Q: The target is a DUF6881 domain-containing protein from Streptococcus, possibly a single domain of it, and the binder is a nanobody.

Target sequence: MKYYRTYWLQDKPDFPTWIFSEVGIDRLDTRRLEIFNNGSAKYFDSRTPFEIGVSQYPENLDELNDGGELFIKEITLEEFEEALSHYDLNSILS

Starting nanobody: QWQLVESGGGLVQAGGSLRLSCTASGFTVSKNNNAWYRQTAGNEREWVAFIDEFGSAFYAKSVKGRFTISRDNAKNTVYLQMNSLKPEDTAVYYCATMVNLGISGRLYTYWGQGTPVTVSS

In silico complex, binder last:
Amino acid sequence: MKYYRTYWLQDKPDFPTWIFSEVGIDRLDTRRLEIFNNGSAKYFDSRTPFEIGVSQYPENLDELNDGGELFIKEITLEEFEEALSHYDLNSILS
Amino acid sequence: QWQLVESGGGLVQAGGSLRLSCTASGFTVSKNNNAWYRQTAGNEREWVAFIDEFGSAFYAKSVKGRFTISRDNAKNTVYLQMNSLKPEDTAVYYCATMVNLGISGRLYTYWGQGTPVTVSS
Repeated sequence: MKYYRTYWLQDKPDFPTWIFSEVGIDRLDTRRLEIFNNGSAKYFDSRTPFEIGVSQYPENLDELNDGGELFIKEITLEEFEEALSHYDLNSILS
Repeated sequence: QWQLVESGGGLVQAGGSLRLSCTASGFTVSKNNNAWYRQTAGNEREWVAFIDEFGSAFYAKSVKGRFTISRDNAKNTVYLQMNSLKPEDTAVYYCATMVNLGISGRLYTYWGQGTPVTVSS
């Protein structure tokens, strides 16, 4: 498993600005937390099958990080779980 | 008043180095995301470097390996260390801070006034 933290530089209220992702060996996500500028959040896991595991992460992040709009950093499991710990995940399950 | 003030620009020969500083007043740089942009006459501002609130740094391909963004929280200041400068780096450099304006979900970007950098060949 790999874990990522993404900042998305945009001001549209319907789109997340922070995204935390757990990604399997197939480069598909298995858990995702999306945080919005107003402080609200959405959570996705195997209980949301049309919203999880649908788009592959690239093997090389440099192409995504060159555009000045997405800033993706590989993080640890501990950092990922710390981000989730601030939320009642069942109440924000999408 | 919320302000960003850049300094450290000037004239330097190709291959030289400069360090730009961006000092904030009225808000804290360490709790926000910060960036450097540059602009040449007749063109749009171009992203150069970004540092997130967790301290992770990102760079445009044209400057990667030559420029370093950093923060000194005690001085409320963001830096851009520019090494191995090229004539193509000649521009006005702007610092920016991205601030969440509360429950509205609006992102607001504060801009400095800019500091000119000229790299002679």

How does this design sit on the target?

A: Its CDR2 loop lies against the target's strands. Numbering sequentially along each chain, binder Phe50 meets target Tyr7 and Phe71, while binder Asp52 forms a salt bridge with target Arg5. Framework Trp47 also rests on target Phe71, and CDR3 reaches the target's loops at Asp11 and Asn37. All structures and binding outcomes here are predictions, so experiments might show something different.

Q: What happens on swapping the binder's asparagine 32 to histidine and alanine 57 to threonine?

A: Computed binding goes up, and this mutant becomes the current lead. Neither position, in CDR1 and CDR2 respectively, touches the target steadily before or after. Binder Leu107 gains a backbone hydrogen bond to target Asp11, and binder Asn33 leaves target Tyr7, so the benefit may be indirect.

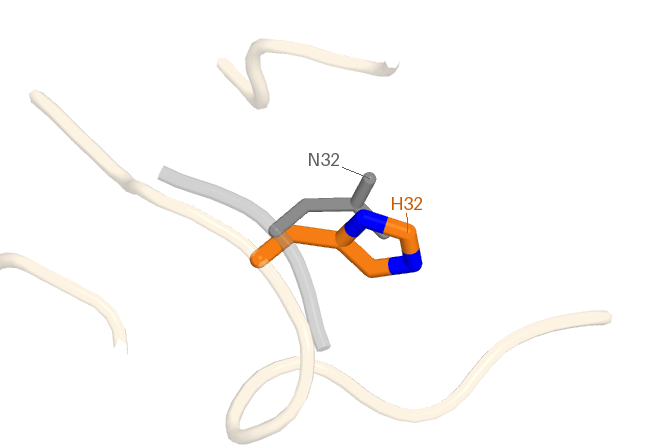
Asparagine 32 to histidine, old side chain gray and new orange, with no target residues (otherwise blue) near enough to draw. These views use one predicted model apiece and draw its polar contacts as dashes; some don't hold up in repeat predictions, and the text doesn't count them.

Q: And tyrosine 108 to glutamate, in CDR3?

A: It comes out ahead in the prediction and is kept. Neither side chain holds onto the target, so contacts don't explain the gain.

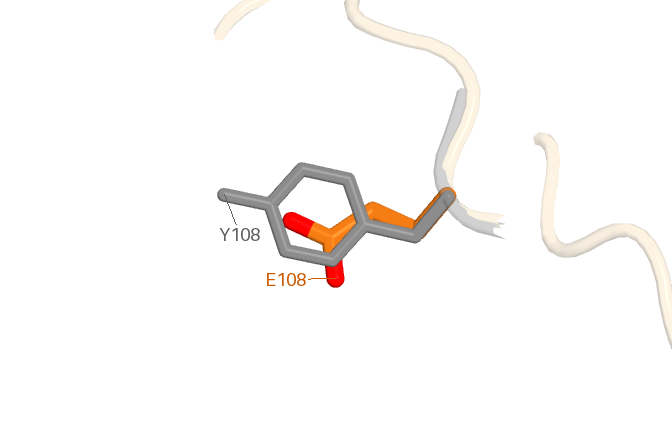
Tyrosine 108 to glutamate, with no target residue nearby.

Q: What about glycine 102 to threonine with isoleucine 103 to alanine?

A: Computed binding rises, making this the current lead. Gly102 only grazes the target, whereas Thr102 and its neighbor Leu101 both make backbone-to-backbone hydrogen bonds with target Asn37. Binder Asn100 gains bonds to target Thr17 and Asn37, while position 103 stays out of steady contact. The pair may settle CDR3 into a shape that matches this target loop.

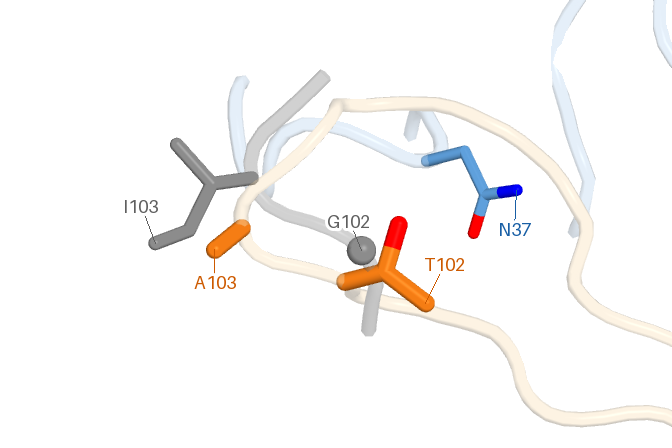
Glycine 102 to threonine and isoleucine 103 to alanine, beside target Asn37.

Q: How do phenylalanine 50 to valine and leucine 101 to phenylalanine fare?

A: They come out far behind in the prediction, so the lead stands. Val50 keeps target Phe71 but no longer reaches Tyr7, and Phe101 loses the backbone bonds to target Asn37. Binder Asn100 also loses its bond to target Tyr7. Either swap, or both, could be responsible.

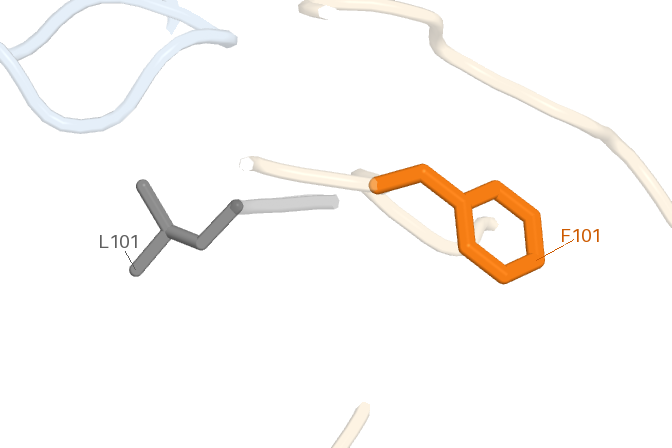
Leucine 101 to phenylalanine, with the old binder laid onto the new pose and no target residue nearby.

Q: Glutamate 53 to aspartate, with leucine 101 to valine?

A: Computed binding holds about level, and neither is kept. The shorter Asp53 only brushes target Trp18, and Val101 trades bonds to target Asn37 for contact with Gly39. Those original contacts seem replaceable.

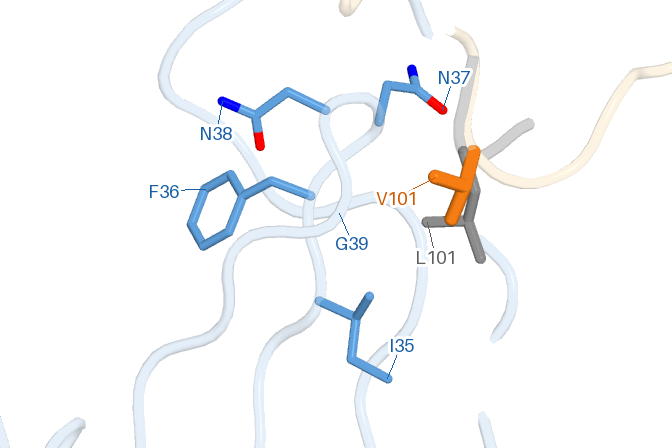
Leucine 101 to valine, near target Ile35 through Gly39.

Q: What of phenylalanine 58 to isoleucine and arginine 106 to asparagine?

A: This mutant falls behind in the prediction and is dropped. In CDR2, Ile58 retains target Asn65, Phe71 and Ile72 and adds Lys73. In CDR3, Asn106 gives up a salt bridge to target Asp11 and gains a backbone bond to Asn37. Losing the flat ring or the charge may matter.

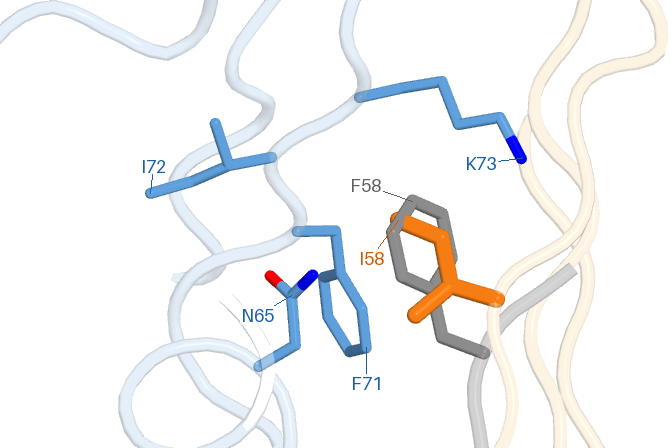
Phenylalanine 58 to isoleucine, against target Asn65, Phe71, Ile72 and Lys73.

Q: Suppose we swap glutamate 53 to tryptophan and threonine 102 to glutamine?

A: Computed binding drops sharply, leaving the lead in place. Trp53 still rests on target Trp18, but Gln102 exchanges the backbone bond with target Asn37 for contact with Asn38. Binder Asn100 loses its bonds to target Tyr7 and Thr17, suggesting that CDR3 is unseated.

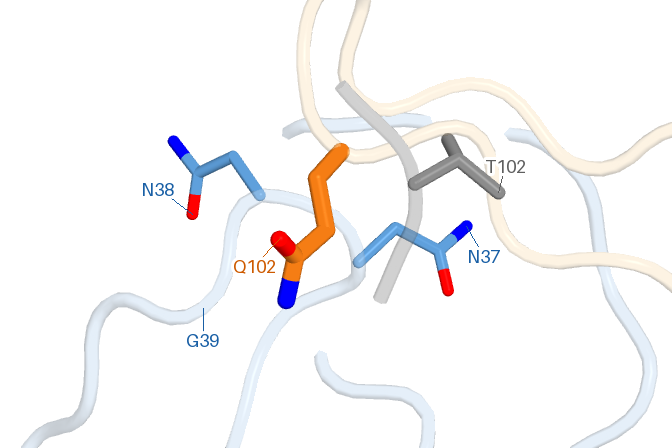
Threonine 102 to glutamine, near target Asn37, Asn38 and Gly39.

Q: And serine 56 to leucine alone?

A: Computed binding goes down, so serine stays. Leucine still touches target Lys73 but has no hydroxyl to bond with Arg5, and binder Asp52 slips off target Trp18. A small polar residue probably fits better between these charged side chains.

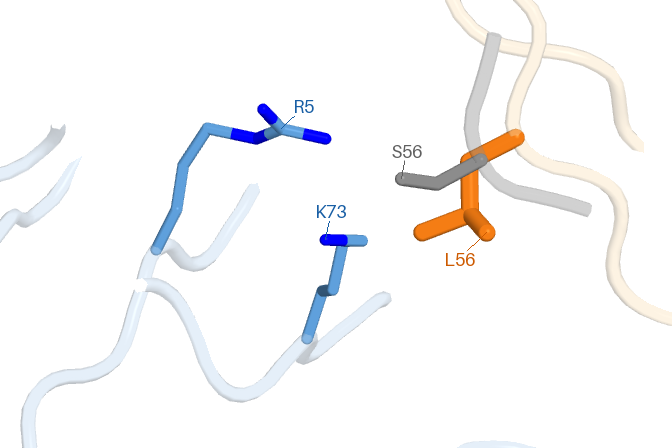
Serine 56 to leucine, with target Arg5 and Lys73.

Q: What does phenylalanine 50 to methionine do?

A: The prediction is about even, and the lead is unchanged. Methionine keeps target Phe71 and loses Tyr7, as valine does. A long hydrophobic chain apparently can stand in for the ring.

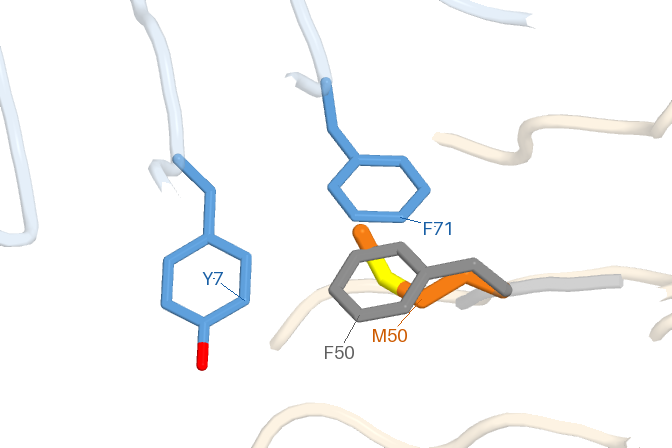
Phenylalanine 50 to methionine, with target Tyr7 and Phe71.

Q: How about phenylalanine 58 to tryptophan?

A: Computed binding hardly moves, so phenylalanine remains. The larger ring keeps the old partners, adds target Lys73 and hydrogen-bonds to the backbone of target Ile72. Losses elsewhere, including binder Asp52 against target Trp18, may offset that.

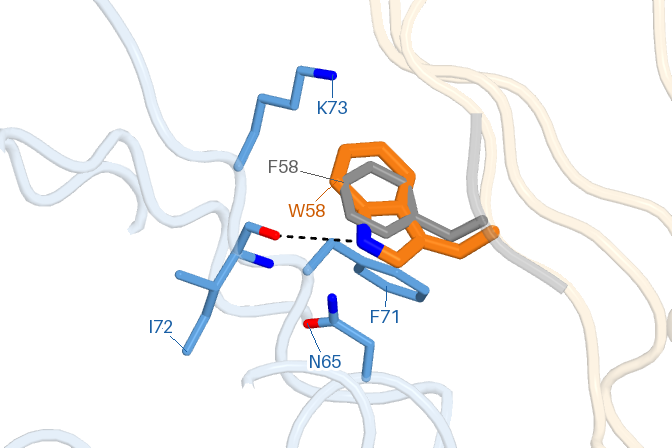
Phenylalanine 58 to tryptophan, against target Asn65, Phe71, Ile72 and Lys73.

Q: Asparagine 100 to histidine, together with leucine 107 to lysine?

A: The pair lands far behind in the prediction and is discarded. His100 still bonds to target Tyr7 and Asn37 but merely touches Thr17. Lys107 keeps target Asp11 and adds Leu9 and Gln10. Binder Leu101 and Thr102 both lose their backbone bonds to target Asn37, a plausible part of the cost.

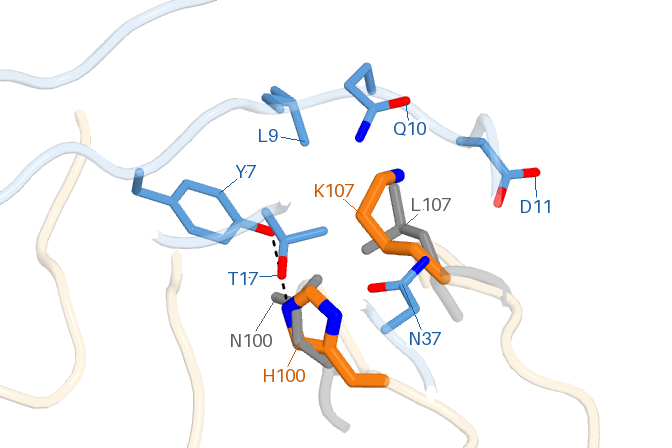
Asparagine 100 to histidine and leucine 107 to lysine, among target Tyr7, Asp11, Thr17 and Asn37.

Q: What follows from arginine 106 to histidine?

A: Computed binding is much the same, and arginine is retained. Histidine replaces the salt bridge to target Asp11 with a hydrogen bond, so a full positive charge looks unnecessary.

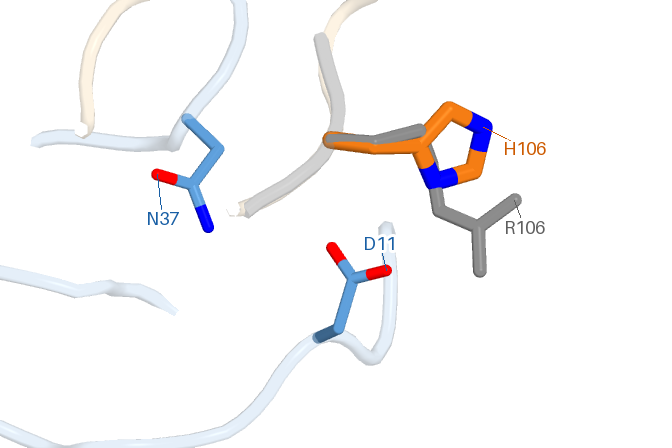
Arginine 106 to histidine, with target Asp11 and Asn37.

Q: And phenylalanine 54 to proline with serine 56 to tryptophan?

A: Computed binding falls steeply, and neither carries forward. Pro54 keeps target Arg5 but loses Trp18, which also parts from binder Asp52 and Glu53. Trp56 touches target Lys73 without bonding to Arg5. Proline's rigidity, tryptophan's bulk or both may distort CDR2.

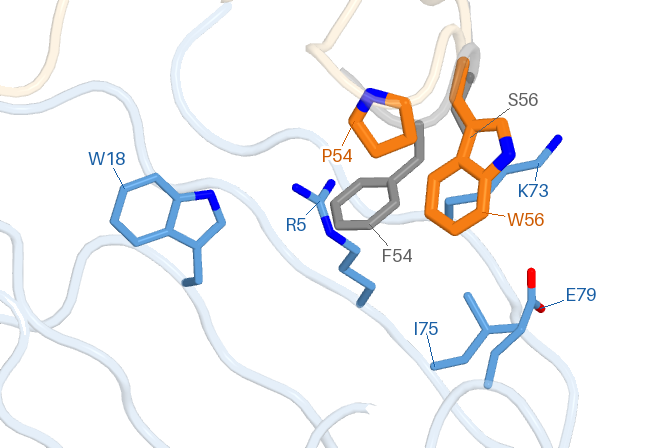
Phenylalanine 54 to proline and serine 56 to tryptophan, near target Arg5, Trp18 and Lys73.

Q: What about asparagine 33 to phenylalanine and glycine 105 to glutamate?

A: The prediction puts this mutant far behind the current lead, which stays. In CDR1, Phe33 touches target Tyr7, as the lead's asparagine does, and adds Trp18. Glu105, like glycine, only skims target Asn37. Binder Asn100 loses its hold on target Tyr7, perhaps through crowding by the ring or a reshaped CDR3.

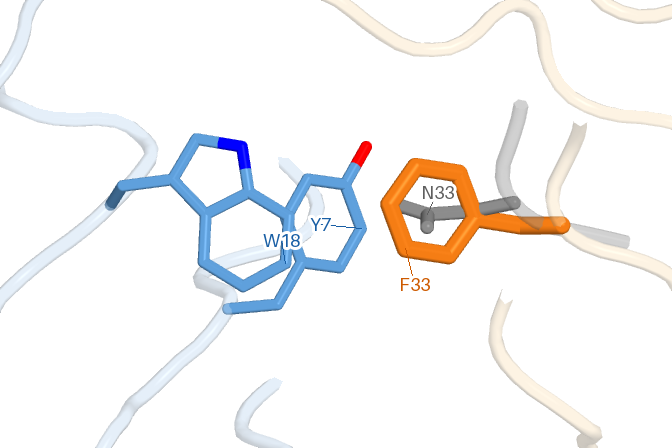
Asparagine 33 to phenylalanine, with target Tyr7 and Trp18.

Q: How does phenylalanine 54 to arginine compare?

A: It roughly ties in the prediction and isn't adopted. Arg54 leaves target Trp18 and sits by the like-charged Arg5, which loses its bond to binder Ser56. New salt bridges, from Arg54 to target Glu79 and binder Glu53 to target Arg5, may compensate.

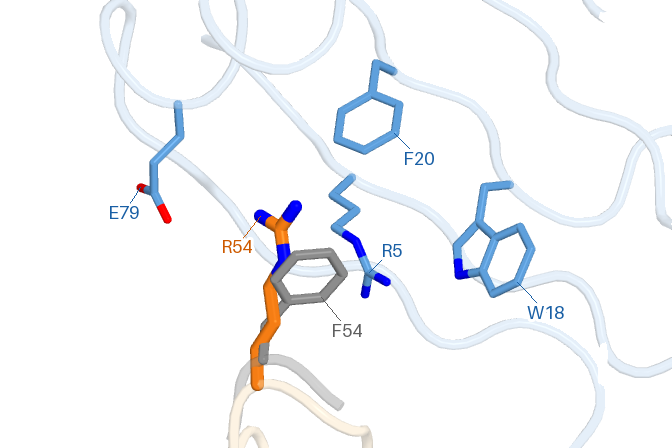
Phenylalanine 54 to arginine, near target Arg5, Trp18, Phe20 and Glu79.

Q: Glycine 105 to serine?

A: Computed binding goes down, so glycine stays. Both residues only graze target Asn37 and Asn38, yet binder Asn100 loses its bonds to target Tyr7 and Thr17. Glycine may permit a backbone shape that positions Asn100, which would also fit the glutamate mutant.

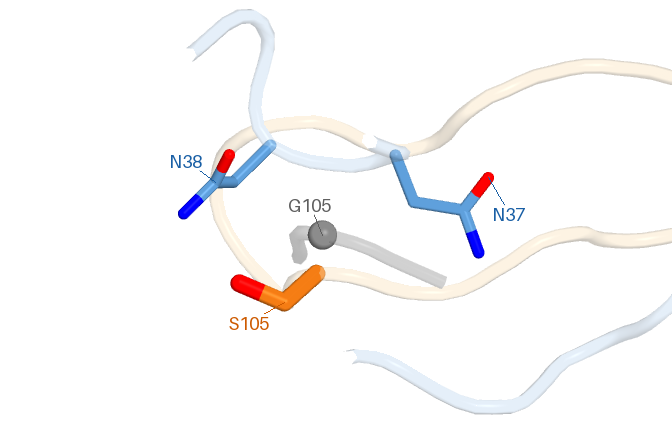
Glycine 105 to serine, beside target Asn37 and Asn38.

Q: What does asparagine 100 to histidine do by itself?

A: It comes out behind in the prediction and is set aside. Again the bond to target Thr17 disappears, along with the backbone bonds from binder Leu101 and Thr102 to target Asn37. The ring may nudge the loop away. The earlier pair's larger drop suggests that Lys107 adds a cost in that setting.

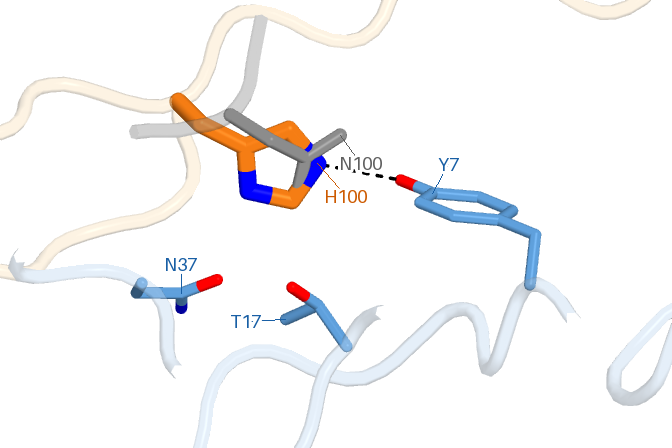
Asparagine 100 to histidine, with target Tyr7, Thr17 and Asn37.

Q: And arginine 106 to lysine?

A: Computed binding stays about level, and the lead holds. Lysine only brushes target Asp11 and Asn37, further suggesting that arginine's salt bridge contributes little.

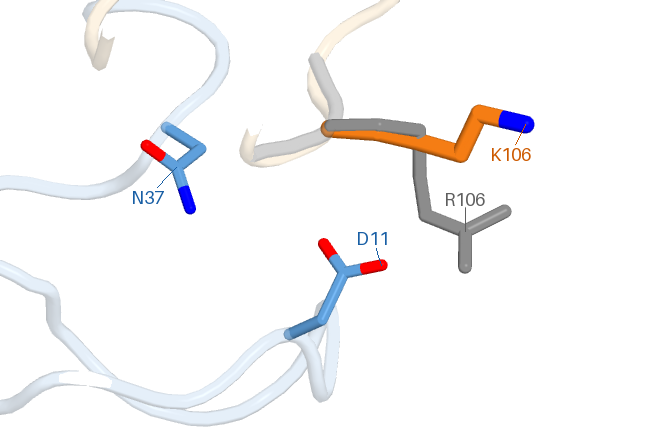
Arginine 106 to lysine, with target Asp11 and Asn37.

Q: Which design is best overall?

A: The one carrying His32, Thr57, Thr102, Ala103 and Glu108. It comes out far ahead of the start in the prediction, with a confidently modelled interface.

Its sequence: QWQLVESGGGLVQAGGSLRLSCTASGFTVSKHNNAWYRQTAGNEREWVAFIDEFGSTFYAKSVKGRFTISRDNAKNTVYLQMNSLKPEDTAVYYCATMVNLTASGRLETYWGQGTPVTVSS

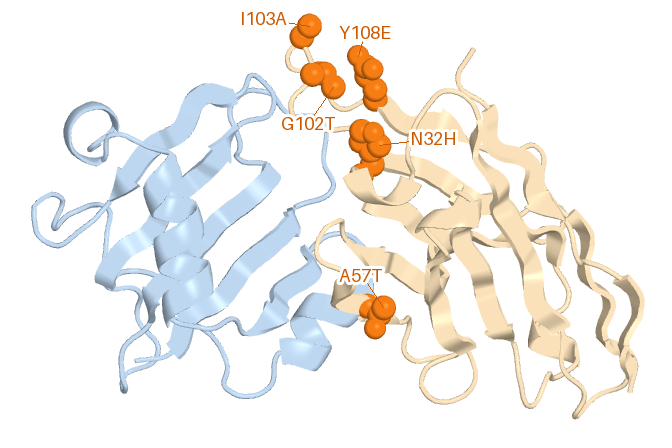
The final complex, target pale blue and binder pale orange, with side chains that differ from the start as orange spheres.

Q: So what does this target want from a binder?

A: The predictions favor large hydrophobic side chains around target Phe71, supplied by binder Trp47, Phe50 and Phe58, with methionine tolerated at 50 and tryptophan at 58. Target Arg5 and Trp18 are met by acidic Asp52 and by Phe54, where arginine does about as well, alongside a small polar residue at binder position 56.

In CDR3, they favor compact, polar Asn100 bonding to target Tyr7, Thr17 and Asn37, the Thr102 and Ala103 pair with backbone bonding to that same Asn37, and glycine at 105. Binder Leu107 holds target Asp11, position 106 accepts arginine, histidine or lysine, and glutamate beats tyrosine at 108 without steady contact.

They disfavor bulk at binder position 56, histidine at 100 and replacing Gly105. Added contacts alone do not raise computed binding, and the mutants that fall furthest all disturb Asn100's contacts or the backbone bonds beside it.